# Tuning a nanobody against a Frankiaceae methyltransferase

The target is an S-adenosyl methyltransferase from Frankiaceae, or possibly one domain of it.

Target sequence: MLSLVSVLHFVEGDEPYAIVRRLLERLAPGSHLVLSHGTADLDPGAQLIVDSYRQRGLACQFRTRDEVTRLFDGLTLLEPGVQVIHRWRPDGTADGLTDAEVPGYSGVARR

The binder is a 125-residue nanobody, numbered sequentially along its chain.

Starting sequence: QVQLVESGGGSVQAGGSLRLSCAASGSTDLILVMGWFRQAPGKEREGVAALAIVLGRTYYANSVKGRFTVSLDNAKNTVYLQMNSLKPEDTALYYCAADLDYFTLLRGADQYQYWGQGTQVTVSA

Folding the sequences together gives this model.
């Protein structure tokens, strides 16, 4: 299992694609990739979050659905594919709500 | 370097209303999320509501949705929790919390860095 939850948006440019490929090469065939990634697709105001991180000296880039989907290139993307993150997680579980209120994508794929 | 002070707790009969306040001070310009949590005796702390400061988006637990409302007064650096149609099961110690990482909304209570001391809410049948 490789889990990259809410981390790759702190890496600008095309480097995340190379990072994912390199990490998967160290895993057995049949291993899973789980990731989530920030986006401004659902709310252009989400760019202000990127700006806030940058003002504090953190590299940050939110990506579109297509850009996030490309992180899974060469893998078997599991149903339902790349999805909007639907849930606020007050205790870290899936019991949160609302599909339009967390500007990010998530997905699971198999090597 | 962020301090949070809750106020507005008290006792009320079922069906009543209360407004909680969470005043933030210190490095408040760095806060990206604030949340309300509660803990009843003998139970684990649970999330009640959250606010994504930059986006102005609010989030609610299913048990309070439609009854509770979060709002922000930017001039006072204060977040409010308006609690309507209160039930005895809403009885708990209520905490506000804040964090500098937006994605803490997805991780849970143990990831919030700053916490208030709590304010008691008691709802009589």
């Amino acid at each position: 299992m490789l889990s990259l939850v809410s981390v790759l948006h702190f890496v600008e440019g095309d480097e995340p694609y190379a990072i994912v490929r390199r990490l998967l090469e160290r895993l057995a065939p049949g291993s899973h990739l789980v990731l989530s990634h920030g986006t401004a697709d659902l709310d252009p105001g989400a760019q202000l979050i990127v700006d806030s991180y940058r003002q504090r000296g953190l590299a940050c880039q939110f990506r579109t659905r297509d850009e996030v989907t490309r992180l899974f290139d060469g893998l078997t993307l599991l149903e339902p594919g790349v999805q909007v993150i639907h849930r606020w997680r007050p205790d870290g579980t899936a019991d949160g709500l609302t599909d339009a209120e967390v500007p990010g994508y998530s997905g699971v794929a198999r090597r | 370097q962020v301090q949070l002070v809750e106020s507005g707790g008290g006792s009320v009969q079922a069906g009543g209303s209360l407004r909680l306040s969470c005043a933030a001070s210190g490095s408040t310009d760095l806060i990206l999320v604030m949340g309300w949590f509660r803990q009843a005796p003998g139970k684990e702390r649970e999330g009640v509501a959250a606010l994504a400061i930059v986006l102005g988006r609010t989030y609610y637990a299913n048990s309070v949705k439609g009854r509770f409302t979060v709002s922000l007064d930017n001039a006072k650096n204060t977040v409010y929790l308006q609690m309507n149609s209160l039930k005895p099961e809403d009885t708990a110690l209520y905490y506000c919390a804040a964090d500098l990482d937006y994605f803490t909304l997805l991780r849970g209570a143990d990831q919030y860095q700053y916490w208030g001391q709590g304010t008691q809410v008691t709802v009589s049948a």

The site includes a target helix bearing I49, Y53 and R56, a patch around S6 and F62, and a long loop leading to V102. Every structure and binding verdict here comes from computation, not measurement. Each variant is compared with the parent sequence, the best design so far.

## CDR1 and CDR3 along the helix

In the binder's CDR1, L32 packs against target Y53. Is L32T an upgrade?

Result: No, a predicted downgrade. The variant has no reliable pose, perhaps because threonine is too short to reach the tyrosine.

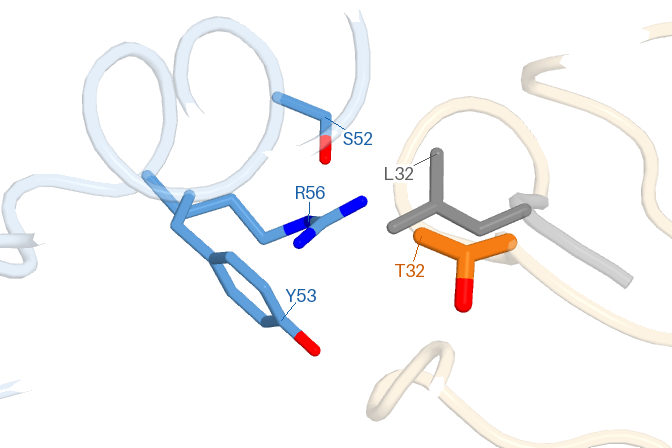
L32T near target S52, Y53 and R56, with the old side chain gray, the new one orange and target residues blue. Dashes in these pictures mark polar contacts in a single prediction; the discussion ignores those that don't recur across predictions.

In CDR3, the backbone of L100 hydrogen-bonds to target R56. Would ordering L100Y give you a better binder?

Result: No, a worse one is predicted, and its placement is uncertain. A backbone bond needs no particular side chain, so the trouble may be the ring's bulk.

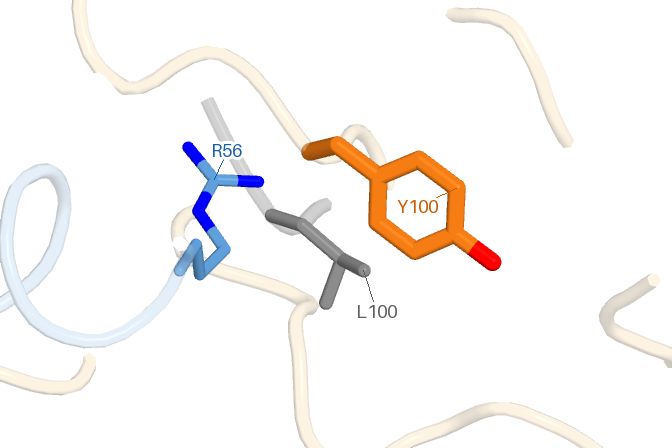
L100Y beside target R56.

Binder Y102 touches target I49 and bonds through its backbone to Y53, while binder F103 rests against target S6, H9, G38 and F62. Does Y102W/F103Y retain, exceed or fall short of the parent's binding?

Result: It is predicted to fall short, with no dependable pose. Both side chains grow, so either could crowd the site.

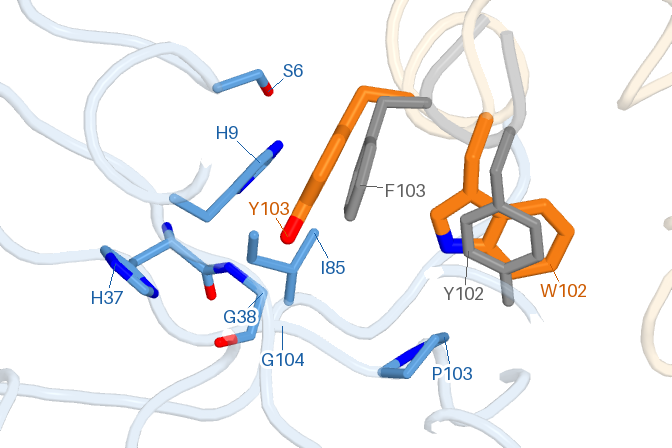
Y102W/F103Y among target S6, H9, G38, I85 and P103.

L100V/F103I puts smaller, branched residues at the binder's backbone link to target R56 and its ring contact near target F62. Does binding go down?

Result: Yes, predicted binding drops sharply, and the complex is poorly defined. The two replacements cannot be judged separately.

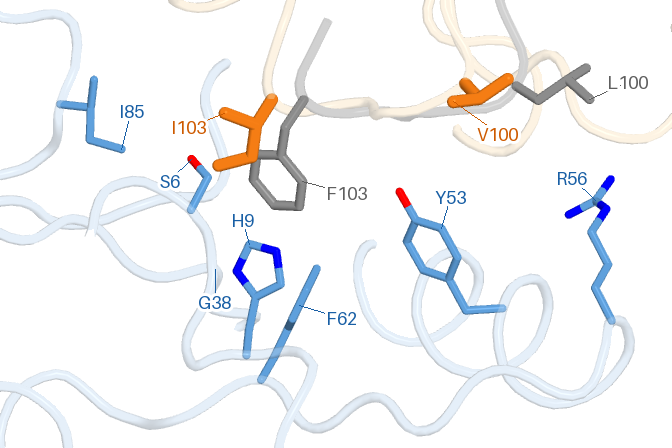
L100V/F103I with target S6, H9, Y53, R56 and F62.

## CDR2 and CDR3 beside the long loop

In CDR2, T58 has no steady contact, whereas Y59 packs against target W88 and V102 and bonds to the backbone of target E101. With T58P/Y59N, would the binder hold on more firmly?

Result: No, less firmly in the prediction, and no clear pose emerges. Asparagine gives up the ring's surface and proline restricts the backbone; either may be responsible.

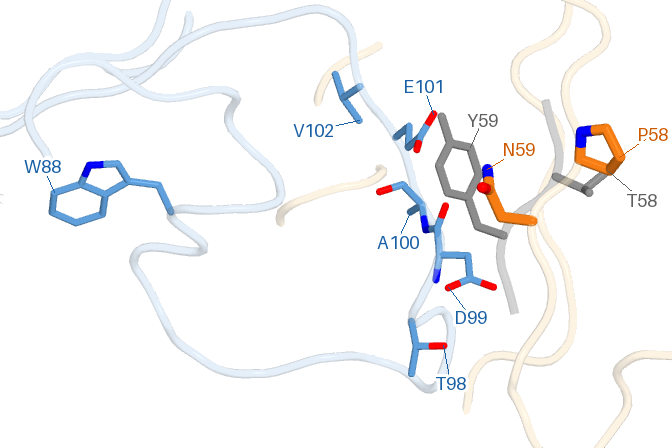
T58P/Y59N near target W88, E101 and V102.

Binder F103 occupies the target's S6 patch, and binder L106 lies against target I85 and V102. Is F103Q/L106I predicted to bind more strongly?

Result: Yes, much more strongly, and it becomes the parent sequence. Q103 hydrogen-bonds to target S36 and packs against S6, I85 and V102, while I106 adds target A100 and E101 to its position's contacts. The nanobody shifts: its A50 and Y59 leave target W88, and Y59 trades its bond to target E101 for packing on D99. An amide may suit this serine-lined patch, though neither replacement is tested alone.

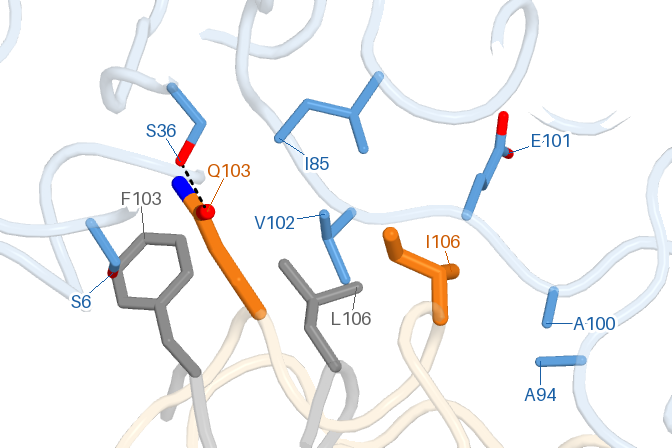
F103Q/L106I among target S6, S36, I85, A100 and V102.

Binder Y59 now lies across target D99 and A100. Is Y59E an upgrade?

Result: No, a steep predicted downgrade, without a trustworthy pose. Glutamate removes the ring and may also be repelled by the acidic target loop.

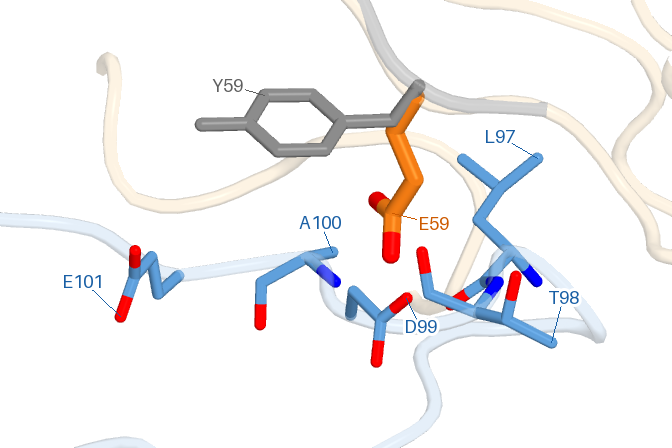
Y59E, overlaid on the parent's pose, near target D99, A100 and E101.

## The helix face

Binder L32 still packs against target Y53. Would ordering L32Q give you a better binder?

Result: Yes, a far better one is predicted, and it takes over as the parent sequence. Q32 keeps the Y53 packing and adds a hydrogen bond to target S52. The backbones of binder L100 and Y102 gain bonds to Y53, and binder D29 meets target R56 as binder L30 loses its backbone bond there. Threonine is polar too, so glutamine's reach probably matters, although the two are tried in different parents.

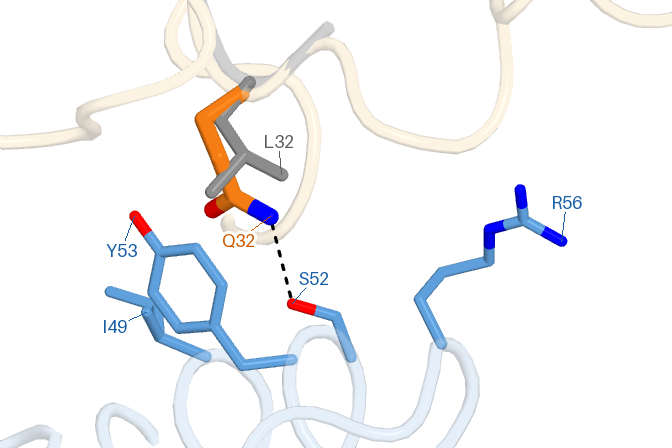
L32Q with target I49, S52, Y53 and R56.

Binder L100 now bonds to target Y53 through its backbone. Does L100I retain, exceed or fall short of the parent's binding?

Result: It retains the predicted binding, and the parent stays. The bond survives, as seems reasonable for a side chain of equal size, although binder Y60 loses a backbone bond to target T98.

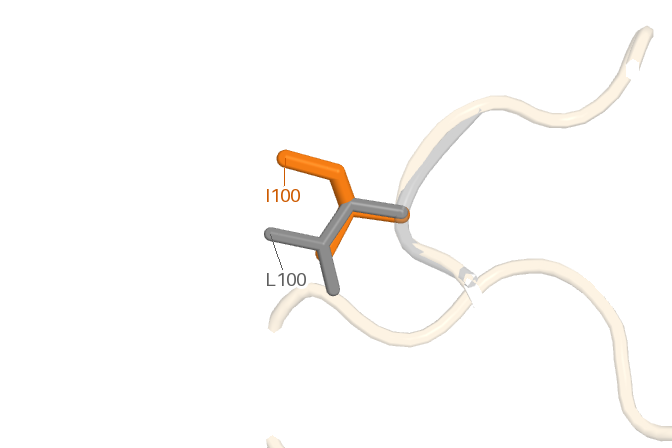
L100I, with no target residue close enough to be drawn.

In CDR2, V54 sits against target L48 and I49. Does binding go down with V54I?

Result: No, it stays level in the model, so V54 is kept. Isoleucine preserves this hydrophobic packing and also reaches target S52, while the bond from binder Y60 to target T98 disappears. The extra carbon seems merely tolerated.

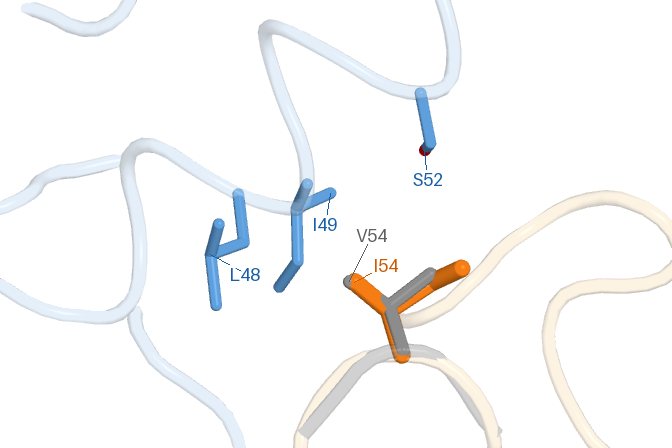
V54I against target L48, I49 and S52.

Binder L30 leans on target R56. With L30E, would the binder hold on more firmly?

Result: No, about as firmly by prediction, and the parent is unchanged. E30 forms a salt bridge with R56, but binder D29 stops packing there, and binder Y60 and N62 lose contacts with target T98. The new acid may largely duplicate the job of D29.

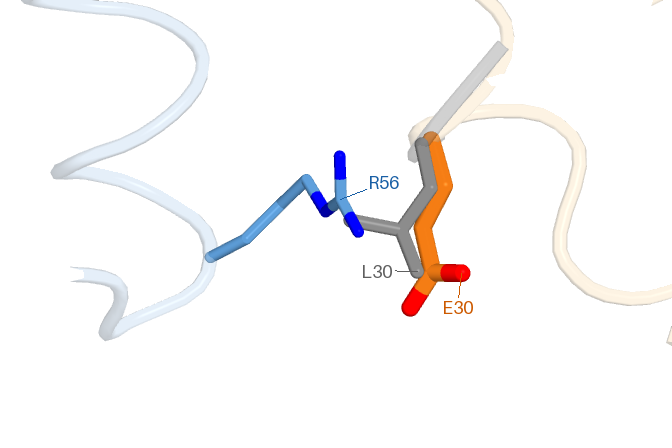
L30E beside target R56.

## Between the long loop and the helix

Binder I106 nestles among target I85, H86, R89, A100 and V102, with a backbone bond to R89. Is I106F predicted to bind more strongly?

Result: No, far more weakly. The ring keeps target I85 and V102 and reaches L97 and P103, but the pose moves. Binder G47, L55 and Y59 lose contacts with target D95, P103 and D99 respectively, though binder N62 gains a bond to D95. Phenylalanine is probably too large for the parent's arrangement.

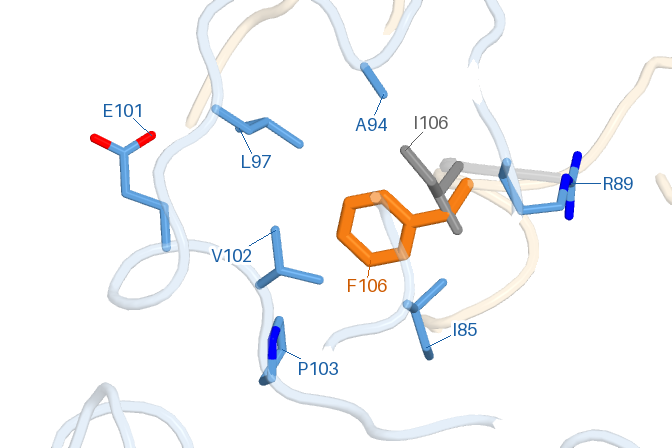
I106F among target I85, R89, L97, V102 and P103.

Binder Y59 covers target D99 and A100. Is Y59K an upgrade?

Result: No, a computed downgrade. Lysine packs against target L97 and A100 but forms no salt bridge, and binder K65, Q103 and R107 lose contacts with target T98, S6 and V5 respectively. With both charges faring poorly, the ring itself seems to matter.

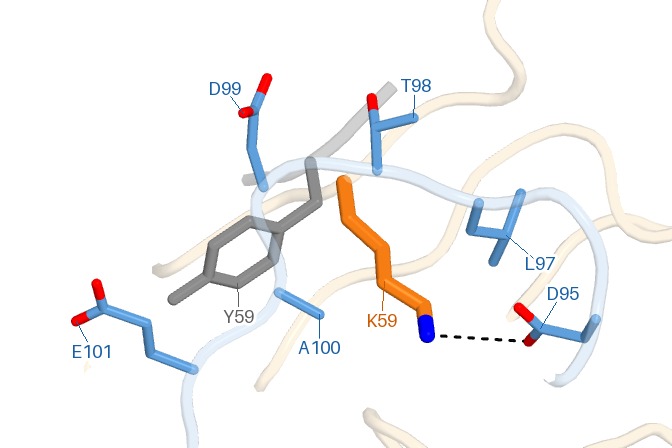
Y59K near target L97, D99, A100 and E101.

Binder Y102 packs against target I49, Y53, F62, V102 and P103, and hydrogen-bonds to Y53 and the P103 backbone. Would ordering Y102I give you a better binder?

Result: No, a much worse one is expected, with no convincing pose. Isoleucine probably cannot fill this pocket, and it lacks tyrosine's hydroxyl.

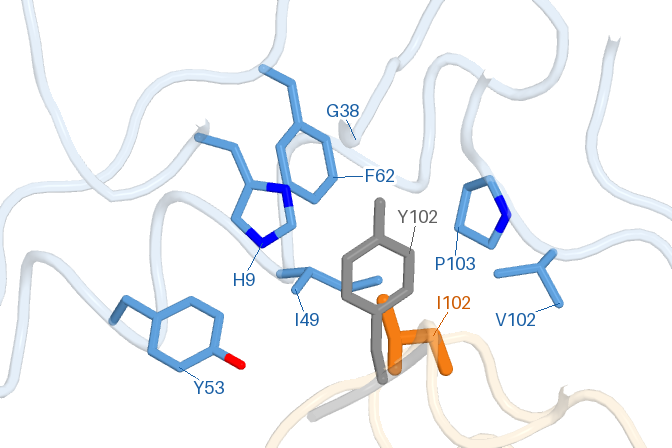
Y102I among target I49, Y53, F62, V102 and P103.

Binder D29 and L30 both touch target R56, D29 through a salt bridge. Does D29S/L30G retain, exceed or fall short of the parent's binding?

Result: It is predicted to retain it, and the parent stands. Both new residues only graze R56, suggesting that these contacts contribute little.

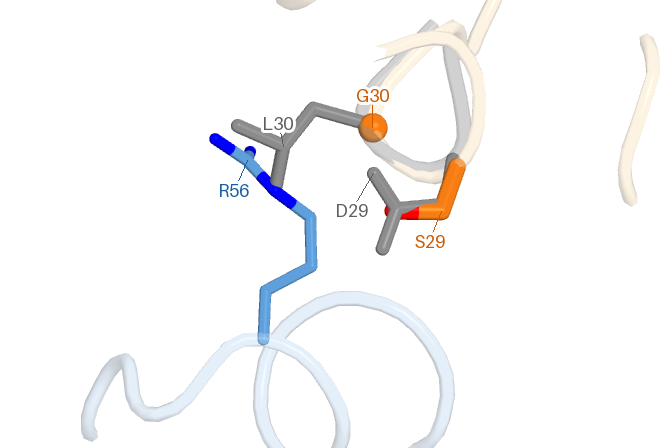
D29S/L30G beside target R56.

Binder R57 forms a salt bridge with target D43, and binder Y59 rests on target D99 and A100. Does binding go down with R57Q/Y59R?

Result: Yes, steeply in the prediction, leaving the pose unresolved. The variant gives up both a charge pair and the ring, so the cost of losing R57 alone is unknown.

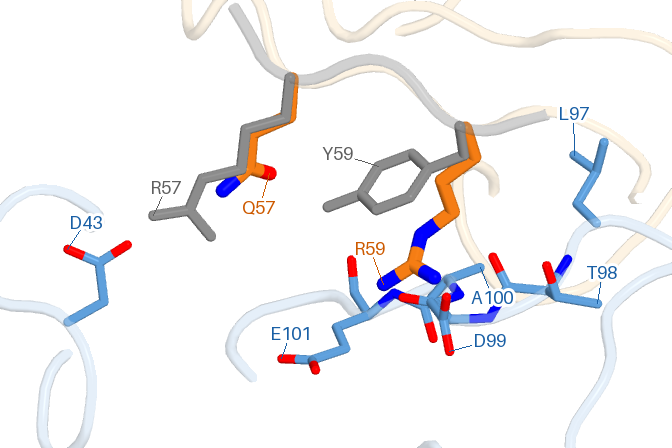
R57Q/Y59R, overlaid on the parent's pose, near target D43, D99 and A100.

Binder Y102 fills the pocket by target I49 and F62, and binder L105 packs against target A100 and V102. With Y102D/L105M, would the binder hold on more firmly?

Result: No, far less firmly as modelled, and it cannot be placed reliably. A short, charged aspartate likely suits this hydrophobic pocket poorly, though methionine's share is unknown.

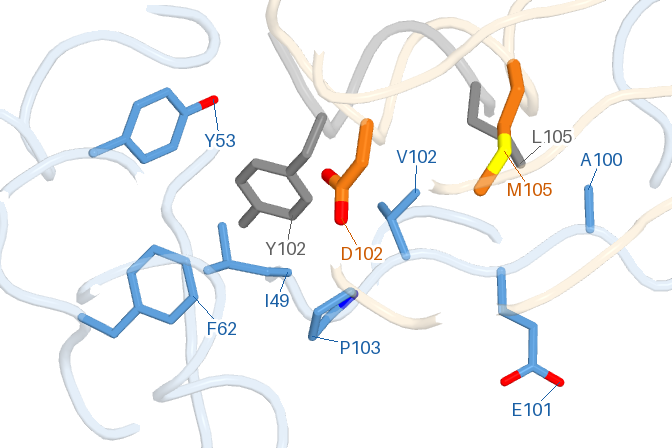
Y102D/L105M, overlaid on the parent's pose, with target I49, F62, A100 and V102.

## The whole interface

The best design carries L32Q/F103Q/L106I. It is predicted to bind far better than the starting nanobody, with a confidently modelled interface.

Final sequence: QVQLVESGGGSVQAGGSLRLSCAASGSTDLIQVMGWFRQAPGKEREGVAALAIVLGRTYYANSVKGRFTVSLDNAKNTVYLQMNSLKPEDTALYYCAADLDYQTLIRGADQYQYWGQGTQVTVSA

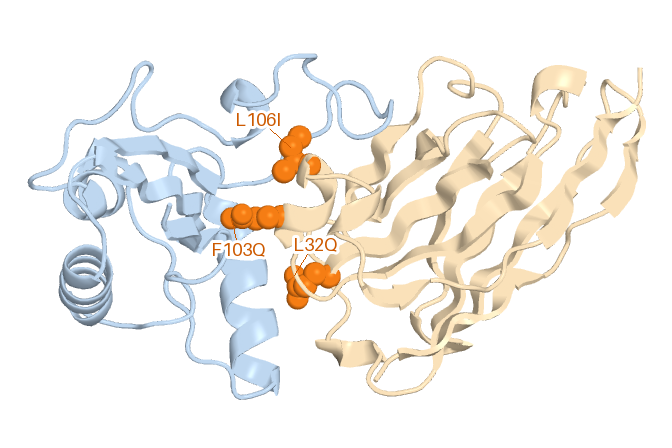
The final complex, with the target pale blue, the binder pale orange and side chains that differ from the start as orange spheres.

The predictions favor tyrosine at binder position 102, filling the pocket around target I49, Y53 and F62, and at position 59, covering target D99 and A100. They favor glutamine at binder position 32, bonding to target S52 while packing on Y53. In CDR3, they favor the combination of Q103, bonded to target S36, and a compact hydrophobic I106 against target I85 and V102.

Binder positions 54 and 100 accept isoleucine, and positions 29 and 30 appear permissive. Keeping binder R57 opposite target D43 is prudent, though its value is not isolated. The predictions argue against threonine at binder position 32, rings at 100 or 106, charges at 59, and giving up the tyrosine at 102.